# A nanobody interface with a DUF7339 family protein

The target, a DUF7339 family protein from Lactococcus lactis or possibly one domain of it: MTPTEFWMKLEIELANDNMTVAHFLRDIKSKGVTTNIWPYRASKDYPPVSLLKIVDKYFTEDEIYEICKLADRTDHENFALTLHPSKECIDRQRMRRRIKRNIN

The starting binder, a nanobody of 120 residues: QVQLQESGGGLVQAGGSLRLSCAASGRTDNIYMMAWFRQTPGKEREFVAAINLETGFTLYADSVKGRLTISRGNAKNTVSLQMNVLKPDDTAVYYCAALADEDGIPQWYWGQGTQVTVSS

Structure prediction before any mutation:
């Protein structure tokens, strides 16, 4: 998921919820996101990690992981490790058969 | 403001096709995304498809992937929704929507809707 795709999906999800920009800004502020996020959208930049921690209503964990990996920034990489530690382990190992843990 | 006019709705049998169109008028120079939503009575409005007018990137709801296609029309700030292999569950009022950059703040504009009815 690219930054453009993230902002596009977020804006669509807010419209789907009938949530105004003002409502959304108040909601994320109550959850600790005090940064004005719209300059990031206008520049099509990677969203801040503080926002990514609280948008799980609108995005899957895999989507959030993907955008963190593409950002290639320290804060985003650290957050990505908290989401998918087993994927990072698998990327460094040659044994693909161990991906199916706890299914068989 | 921005005004949106949908067209192309109607009655079609299951398995059939329709093409919806939407044209934006008024102050359209700051529109950067156009989308289709739909709503059945007694249910919440749901997203169908969107296109970023700057990049051409498209997004689809999972329920319509592979059957519905959003594209830019020939005229500026016009989009179409090609609807194929229609099912009775696709029966809804289809709304065109446009997202404009109003001094750095996103602002949605909505059409009045067009009825699509898919009979079994």
């Amino acid at each position: 998921m690219t930054p453009t795709e993230f902002w596009m999906k977020l804006e669509i999800e807010l419209a789907n919820d009938n949530m105004t920009v003002a409502h959304f800004l108040r909601d994320i502020k109550s959850k600790g996101v005090t940064t004005n996020i719209w300059p990031y959208r206008a520049s099509k930049d990677y969203p801040p990690v503080s926002l990514l921690k609280i948008v799980d209503k609108y995005f899957t964990e895999d989507e959030i992981y993907e955008i963190c990996k593409l950002a290639d920034r320290t804060d985003h990489e650290n957050f990505a490790l908290t989401l998918h530690p087993s994927k990072e382990c698998i990327d460094r190992q040659r044994m693909r058969r161990r991906i199916k843990r706890n299914i068989n | 403001q921005v005004q949106l006019q949908e067209s192309g709705g109607g009655l079609v049998q299951a398995g059939g096709s329709l093409r919806l169109s939407c044209a934006a008028s008024g102050r359209t120079d700051n529109i950067y995304m156009m989308a289709w939503f739909r709503q059945t009575p007694g249910k919440e409005r749901e997203f169908v498809a969107a296109i970023n007018l700057e990049t051409g990137f498209t997004l689809y709801a999972d329920s319509v992937k592979g059957r519905l296609t959003i594209s830019r029309g020939n005229a500026k700030n016009t989009v179409s929704l090609q609807m194929n292999v229609l099912k009775p569950d696709d029966t809804a009022v289809y709304y065109c929507a446009a997202l404009a950059d109003e001094d750095g703040i996103p602002q949605w504009y909505w059409g009045q809707g067009t009825q699509v009815t898919v009979s079994s």

The site is mostly helical. The target's stretch from Thr4 to Asn16 presents hydrophobic Met8, Ile12 and Ala15 among charged Glu5, Lys9 and Glu11. Ala22, Trp38, Arg41 and the loop residue Lys44 also belong to the site. The nanobody meets this surface with its three binding loops, CDR1 to CDR3, and part of its framework. Both chains are numbered sequentially, without an antibody numbering scheme.

All structures and binding outcomes here come from computation, and none has been measured. Every mutation is in the binder, and each mutant is built on, and compared with, the best design so far, called the current lead.

## Around the target's first helix and Arg41

The affinity of the Met33Val and Phe57Asn double mutant is predicted to come out behind that of the starting design. In CDR1, Met33 lies against the target's Met8 and Ile12, whereas the shorter valine finds no stable contact. In CDR2, Phe57 covers the target's Glu5 and Met8, whereas asparagine only grazes Met8. The binder's Asn52 also loses Met8, and its Ile105 loses Val21. Less hydrophobic coverage is a likely cause, but the cost cannot be assigned to either mutation.

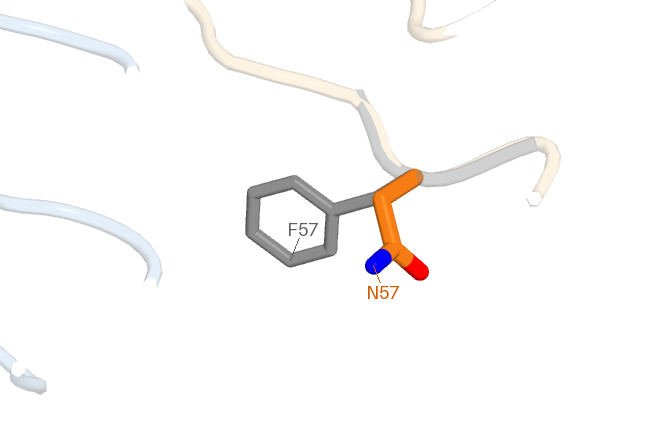
Phe57Asn, with the old binder laid onto the new pose, the old side chain gray and the new one orange; target residues, blue in the close-ups, are too distant to appear here. In every panel, a dashed line is a polar contact in that particular model; the text follows the consensus of the predictions, so the two can differ.

With Ala50Asp and Gly104Ser introduced, predicted affinity falls steeply. In the lead, Ala50 of CDR2 rests on the target's Ile12, and Gly104 of CDR3 just brushes its Trp38. The mutant has no reliable pose, so its contacts cannot be read. Burying a carboxylate against isoleucine would be costly, although serine could also disturb a loop shape that depends on glycine.

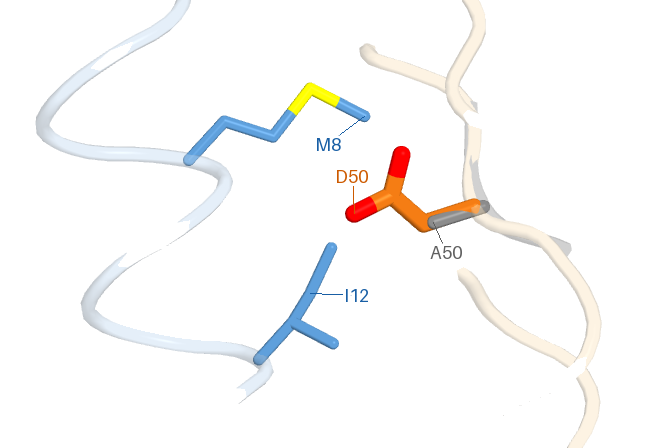
Ala50Asp, with the mutant laid onto the earlier pose, beside target Met8 and Ile12.

Asp101Glu, in CDR3, seems not to matter for predicted binding. Aspartate makes only glancing contact with the target's Arg41, and glutamate holds no steady contact. Lengthening the side chain keeps the charge but produces no salt bridge, and the current lead stays.

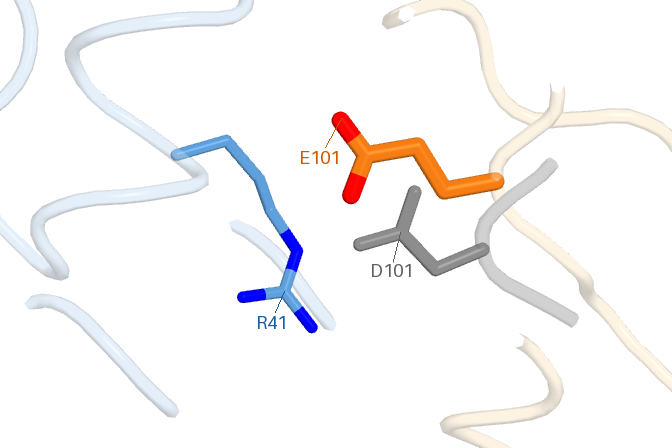
Asp101Glu near target Arg41.

Set against the current lead, Leu59Tyr comes out even in modelled affinity. This CDR2 leucine lies along the target's Lys9, whose side chain is hydrocarbon up to its charged tip. Tyrosine keeps that contact and adds the target's Ile12, with no evident benefit. Leucine is retained.

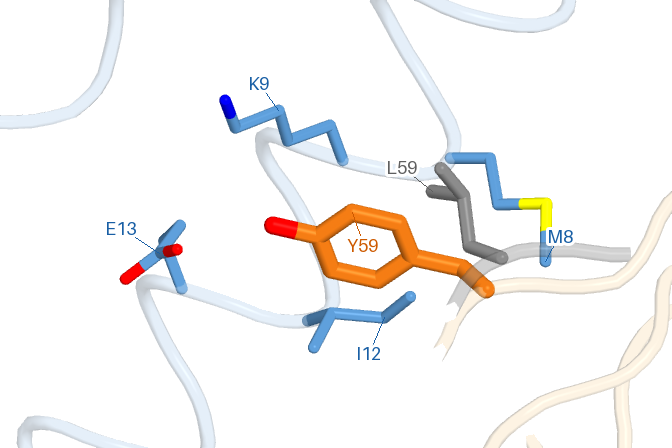
Leu59Tyr with target Met8, Lys9, Ile12 and Glu13.

With Asn52Leu and Glu54Trp together in CDR2, computed affinity drops. Position 52 touches the target's Met8 before and after, but tryptophan gives up the salt bridge from Glu54 to the target's Lys44 and gains no lasting contact. The binder also loses hydrogen bonds from Tyr32 to Arg41 and from Trp108 to the Glu11 backbone, along with the packing of Ile105 on Val21. The lost polar contacts may explain the drop, though the mutations are not separated.

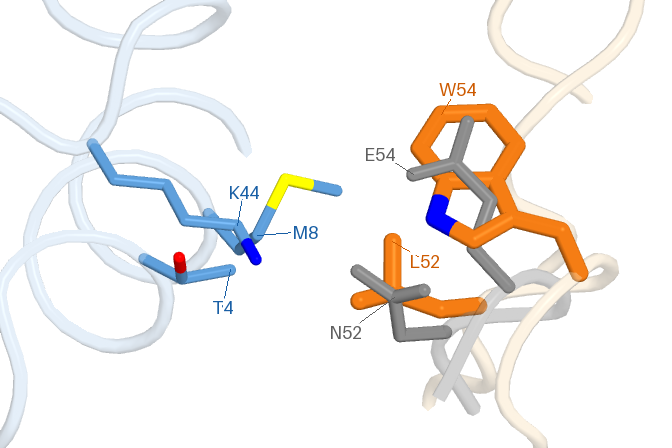
Asn52Leu and Glu54Trp with target Thr4, Met8 and Lys44.

Leu59Val appears to hurt predicted binding. The shorter, branched valine leaves the target's Lys9 and sits against Ile12 instead, while the binder's Pro106 picks up the target's Glu11. Since tyrosine keeps Lys9 and is tolerated, reaching that lysine seems to matter more here than touching Ile12. The starting design remains the lead.

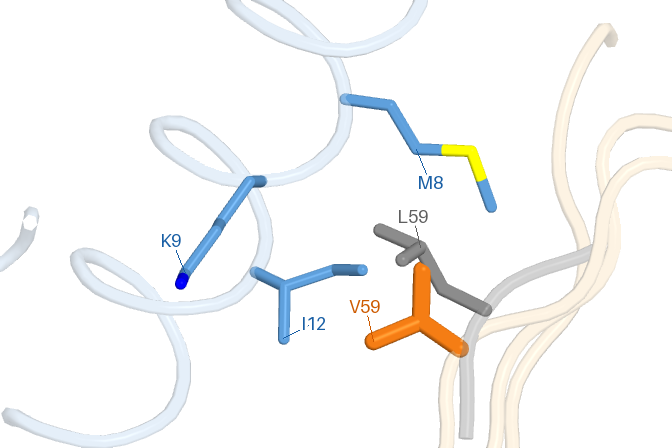
Leu59Val with target Met8, Lys9 and Ile12.

## CDR3 and CDR1 near the target's Glu11

Pro106Glu, in CDR3, comes out ahead in predicted affinity and becomes the current lead. Proline rests on the target's Trp38. Glutamate instead forms a salt bridge with the target's Arg41, hydrogen bonds to the backbone of Ala22 and lies against Thr20 and Ala22. These gains apparently outweigh its closeness to the like charge of the target's Glu11.

The surroundings adjust too. The binder's Trp108 gains packing on Glu11 and a hydrogen bond to the Met19 backbone, while Ile105 leaves Val21. In the framework, Arg45 trades a hydrogen bond with the target's Ala15 for one with Asn16, and Phe47 loses its own to Asn16.

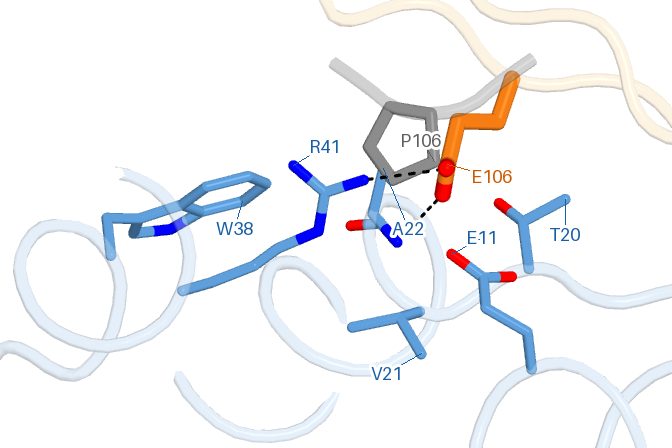
Pro106Glu with target Glu11, Thr20, Val21, Ala22, Trp38 and Arg41.

On introducing Tyr32Asp in CDR1, modelled affinity falls sharply. Tyrosine donates a hydrogen bond to the target's Glu11. Aspartate cannot do that, lacks the ring and would bring another negative charge toward Glu11. The binder adopts a different pose, with Asp32 paired to the target's Arg98, outside the original site. A new salt bridge need not compensate for a disrupted interface.

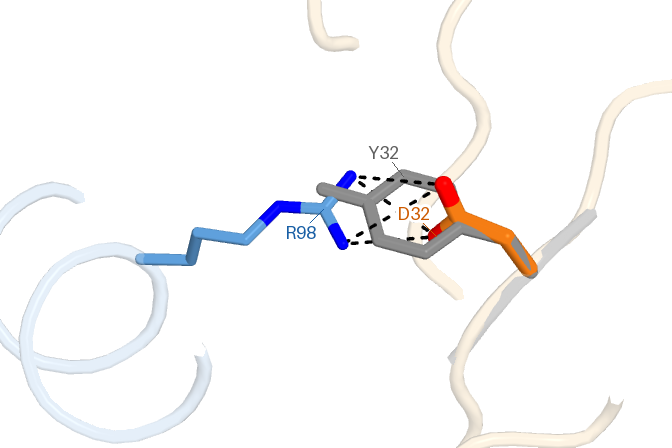
Tyr32Asp, with the old binder laid onto the new pose, beside target Arg98.

Asn52Leu combined with Asp103Ser seems to help predicted binding, and both are carried forward. Leucine, like asparagine, contacts the target's Met8, but offers a more hydrophobic surface. Position 103 in CDR3 has no steady target contact with either residue, yet the binder's nearby Asp101 now forms a salt bridge with the target's Arg41. Either a better match to Met8 or a resettled CDR3 could be responsible. Asn52Leu has now appeared in both a losing and a winning pair, so its own effect remains unknown.

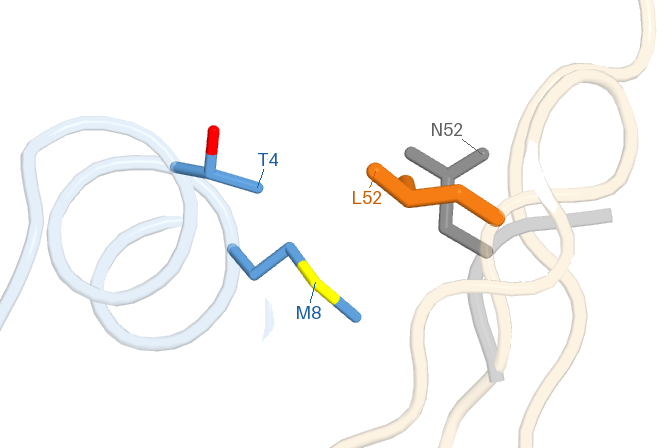
Asn52Leu with target Thr4 and Met8.

The predicted affinity of Leu99Gly comes out far behind that of the current lead. This CDR3 leucine sits against the target's Glu11, and with glycine no dependable pose emerges. Removing the side chain probably leaves a gap, and the added backbone flexibility may loosen the loop.

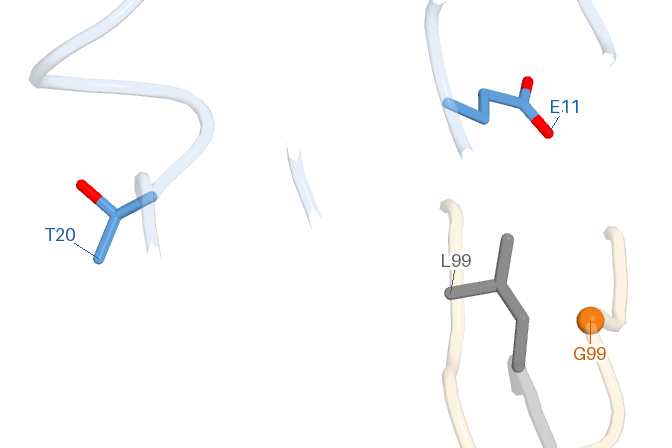
Leu99Gly with target Glu11 and Thr20.

With Ile105Gly introduced in CDR3, computed affinity holds steady. Isoleucine has no persistent target contact in this lead, and glycine only skims the target's Ala22. The binder's Tyr32 trades its hydrogen bond to Glu11 for packing on Arg41 and Lys44, and Glu106 gains Trp38. Compared with position 99, this suggests that a side chain already out of contact is cheap to remove. The lead keeps isoleucine.

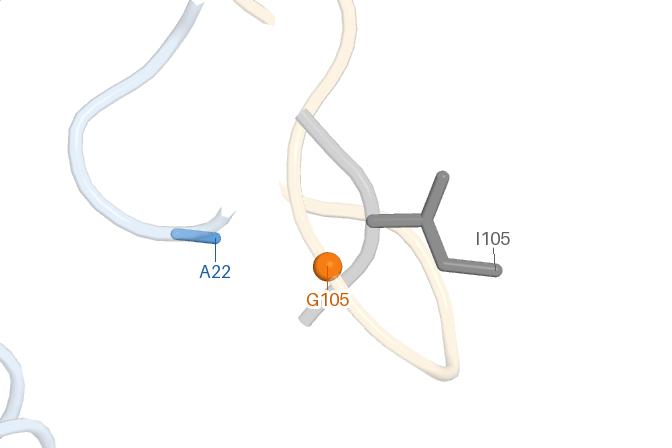
Ile105Gly near target Ala22.

## Across the target's Met8 and Lys9

Leu59Met appears to make little difference to predicted binding. In the current lead, leucine touches the target's Met8 and Lys9. Flexible methionine preserves both and extends to Glu5, but the extra reach brings no clear gain, so it is not adopted.

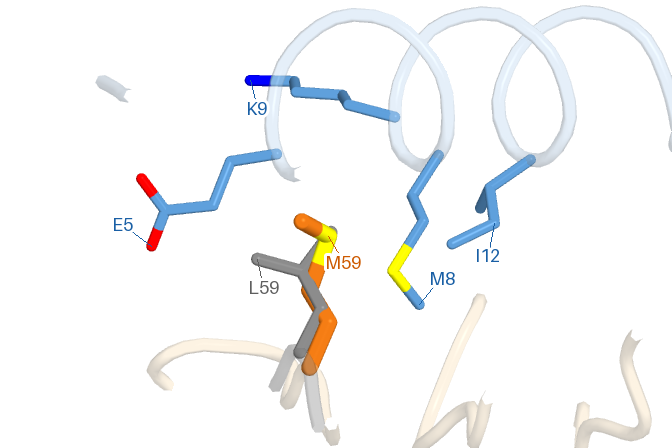
Leu59Met with target Glu5, Met8, Lys9 and Ile12.

Leu59Arg likewise comes out level with the lead in modelled affinity. Arginine still lies along the target's Met8 and Lys9, although its positive charge approaches that of the lysine. Its hydrocarbon stem presumably does the work of leucine, which stays. Every tolerated residue at this position reaches Lys9, and valine does not.

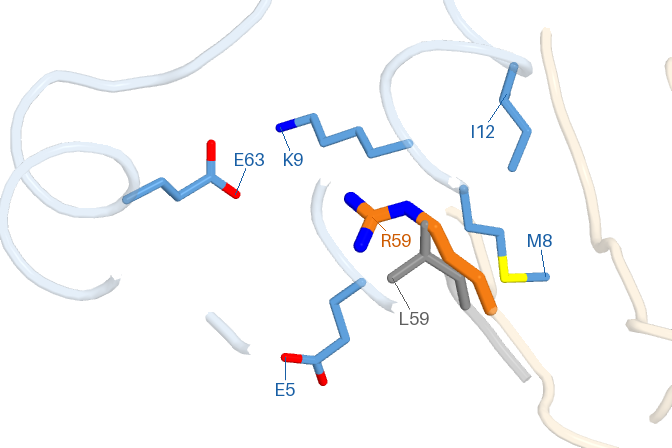
Leu59Arg with target Glu5, Met8, Lys9, Ile12 and Glu63.

With Met33Phe introduced, predicted affinity rises, and this mutant becomes the current lead. Both side chains contact the target's Met8, Glu11 and Ile12, but the broad, rigid ring may fill the space better. The neighboring Tyr32 gives up its hydrogen bond to Glu11, settles against the target's Thr4 and hydrogen bonds to the backbone at Thr4 and Met8. Meanwhile the binder's Phe37 loses Ile12 and Phe57 loses Thr4. Part of the benefit may therefore come through the repositioned tyrosine.

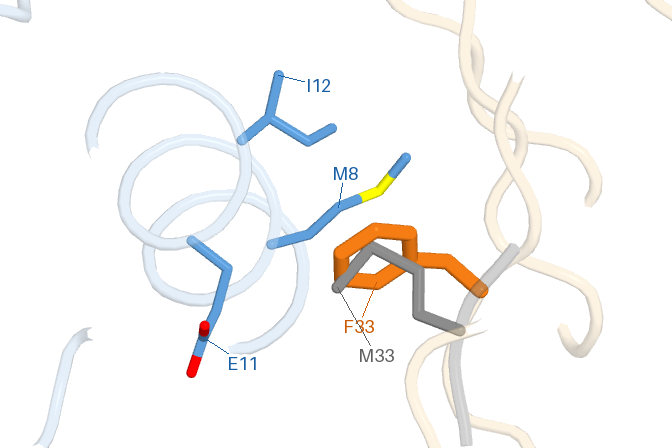
Met33Phe with target Met8, Glu11 and Ile12.

## The CDR3 and CDR2 sides of the site

Glu106Arg seems to hurt predicted binding severely. It looks reasonable on paper, since glutamate sits near the target's negative Glu11, and arginine does form a salt bridge there while touching Thr20. However, the bridge to the target's Arg41 disappears and the pose shifts. The binder's Tyr32 loses its packing on Thr4 and its hydrogen bonds to the target backbone. New hydrogen bonds from Arg45 to Asn16 and from Trp108 to Met19 do not compensate. Together with Pro106Glu, this suggests that Arg41 is the more valuable partner.

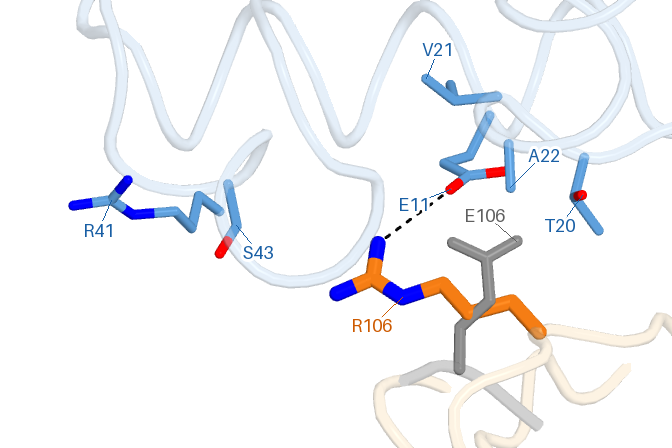
Glu106Arg with target Glu11, Thr20, Val21, Ala22, Arg41 and Ser43.

Against the current lead, Phe57Leu comes out far behind in computed affinity. Phenylalanine covers the target's Glu5 and Met8, but the mutant docks differently, placing leucine against the target's Glu88, Asp91 and Arg92. Hydrophobicity alone seems insufficient here. The flat ring may help hold the pose, which also fits the earlier double mutant containing Phe57Asn.

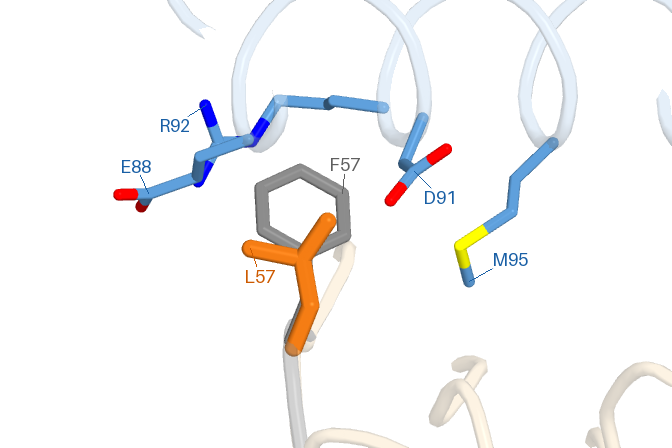
Phe57Leu, with the old binder laid onto the new pose, beside target Glu88, Asp91, Arg92 and Met95.

## The whole interface

The best design overall carries Met33Phe, Asn52Leu, Asp103Ser and Pro106Glu. It is predicted to bind far better than the starting design, and its interface is modelled with confidence.

The final sequence: QVQLQESGGGLVQAGGSLRLSCAASGRTDNIYFMAWFRQTPGKEREFVAAILLETGFTLYADSVKGRLTISRGNAKNTVSLQMNVLKPDDTAVYYCAALADESGIEQWYWGQGTQVTVSS

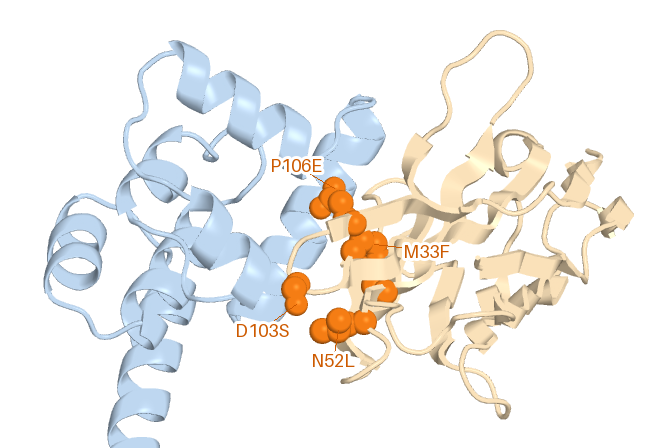
The final complex, with the target pale blue, the binder pale orange and the side chains that differ from the start as orange spheres.

The predictions favor a binder that covers the target's Met8 and Ile12 with hydrophobic side chains, especially the rings of Phe33 and Phe57, supported by Phe47, Ala50 and Leu52. Tyr32 supplies both packing and hydrogen bonds to the target backbone. Leu99 and Trp108 lie against the target's Glu11, with Trp108 and Phe37 covering Ala15. Position 59 accepts varied chemistry, apparently provided that it reaches Lys9. For the target's basic patch, the predictions favor acids: Glu106 pairs with Arg41, and Asp101 with Arg41 and Lys44.

They disfavor aspartate at binder position 32, leucine at 57, valine at 59, glycine at 99 and arginine at 106. Valine at 33, aspartate at 50, tryptophan at 54, asparagine at 57 and serine at 104 also deserve caution, though each is tested only in a pair. Above all, the models prefer changes that complement the target while preserving the pose around Met8 and Ile12.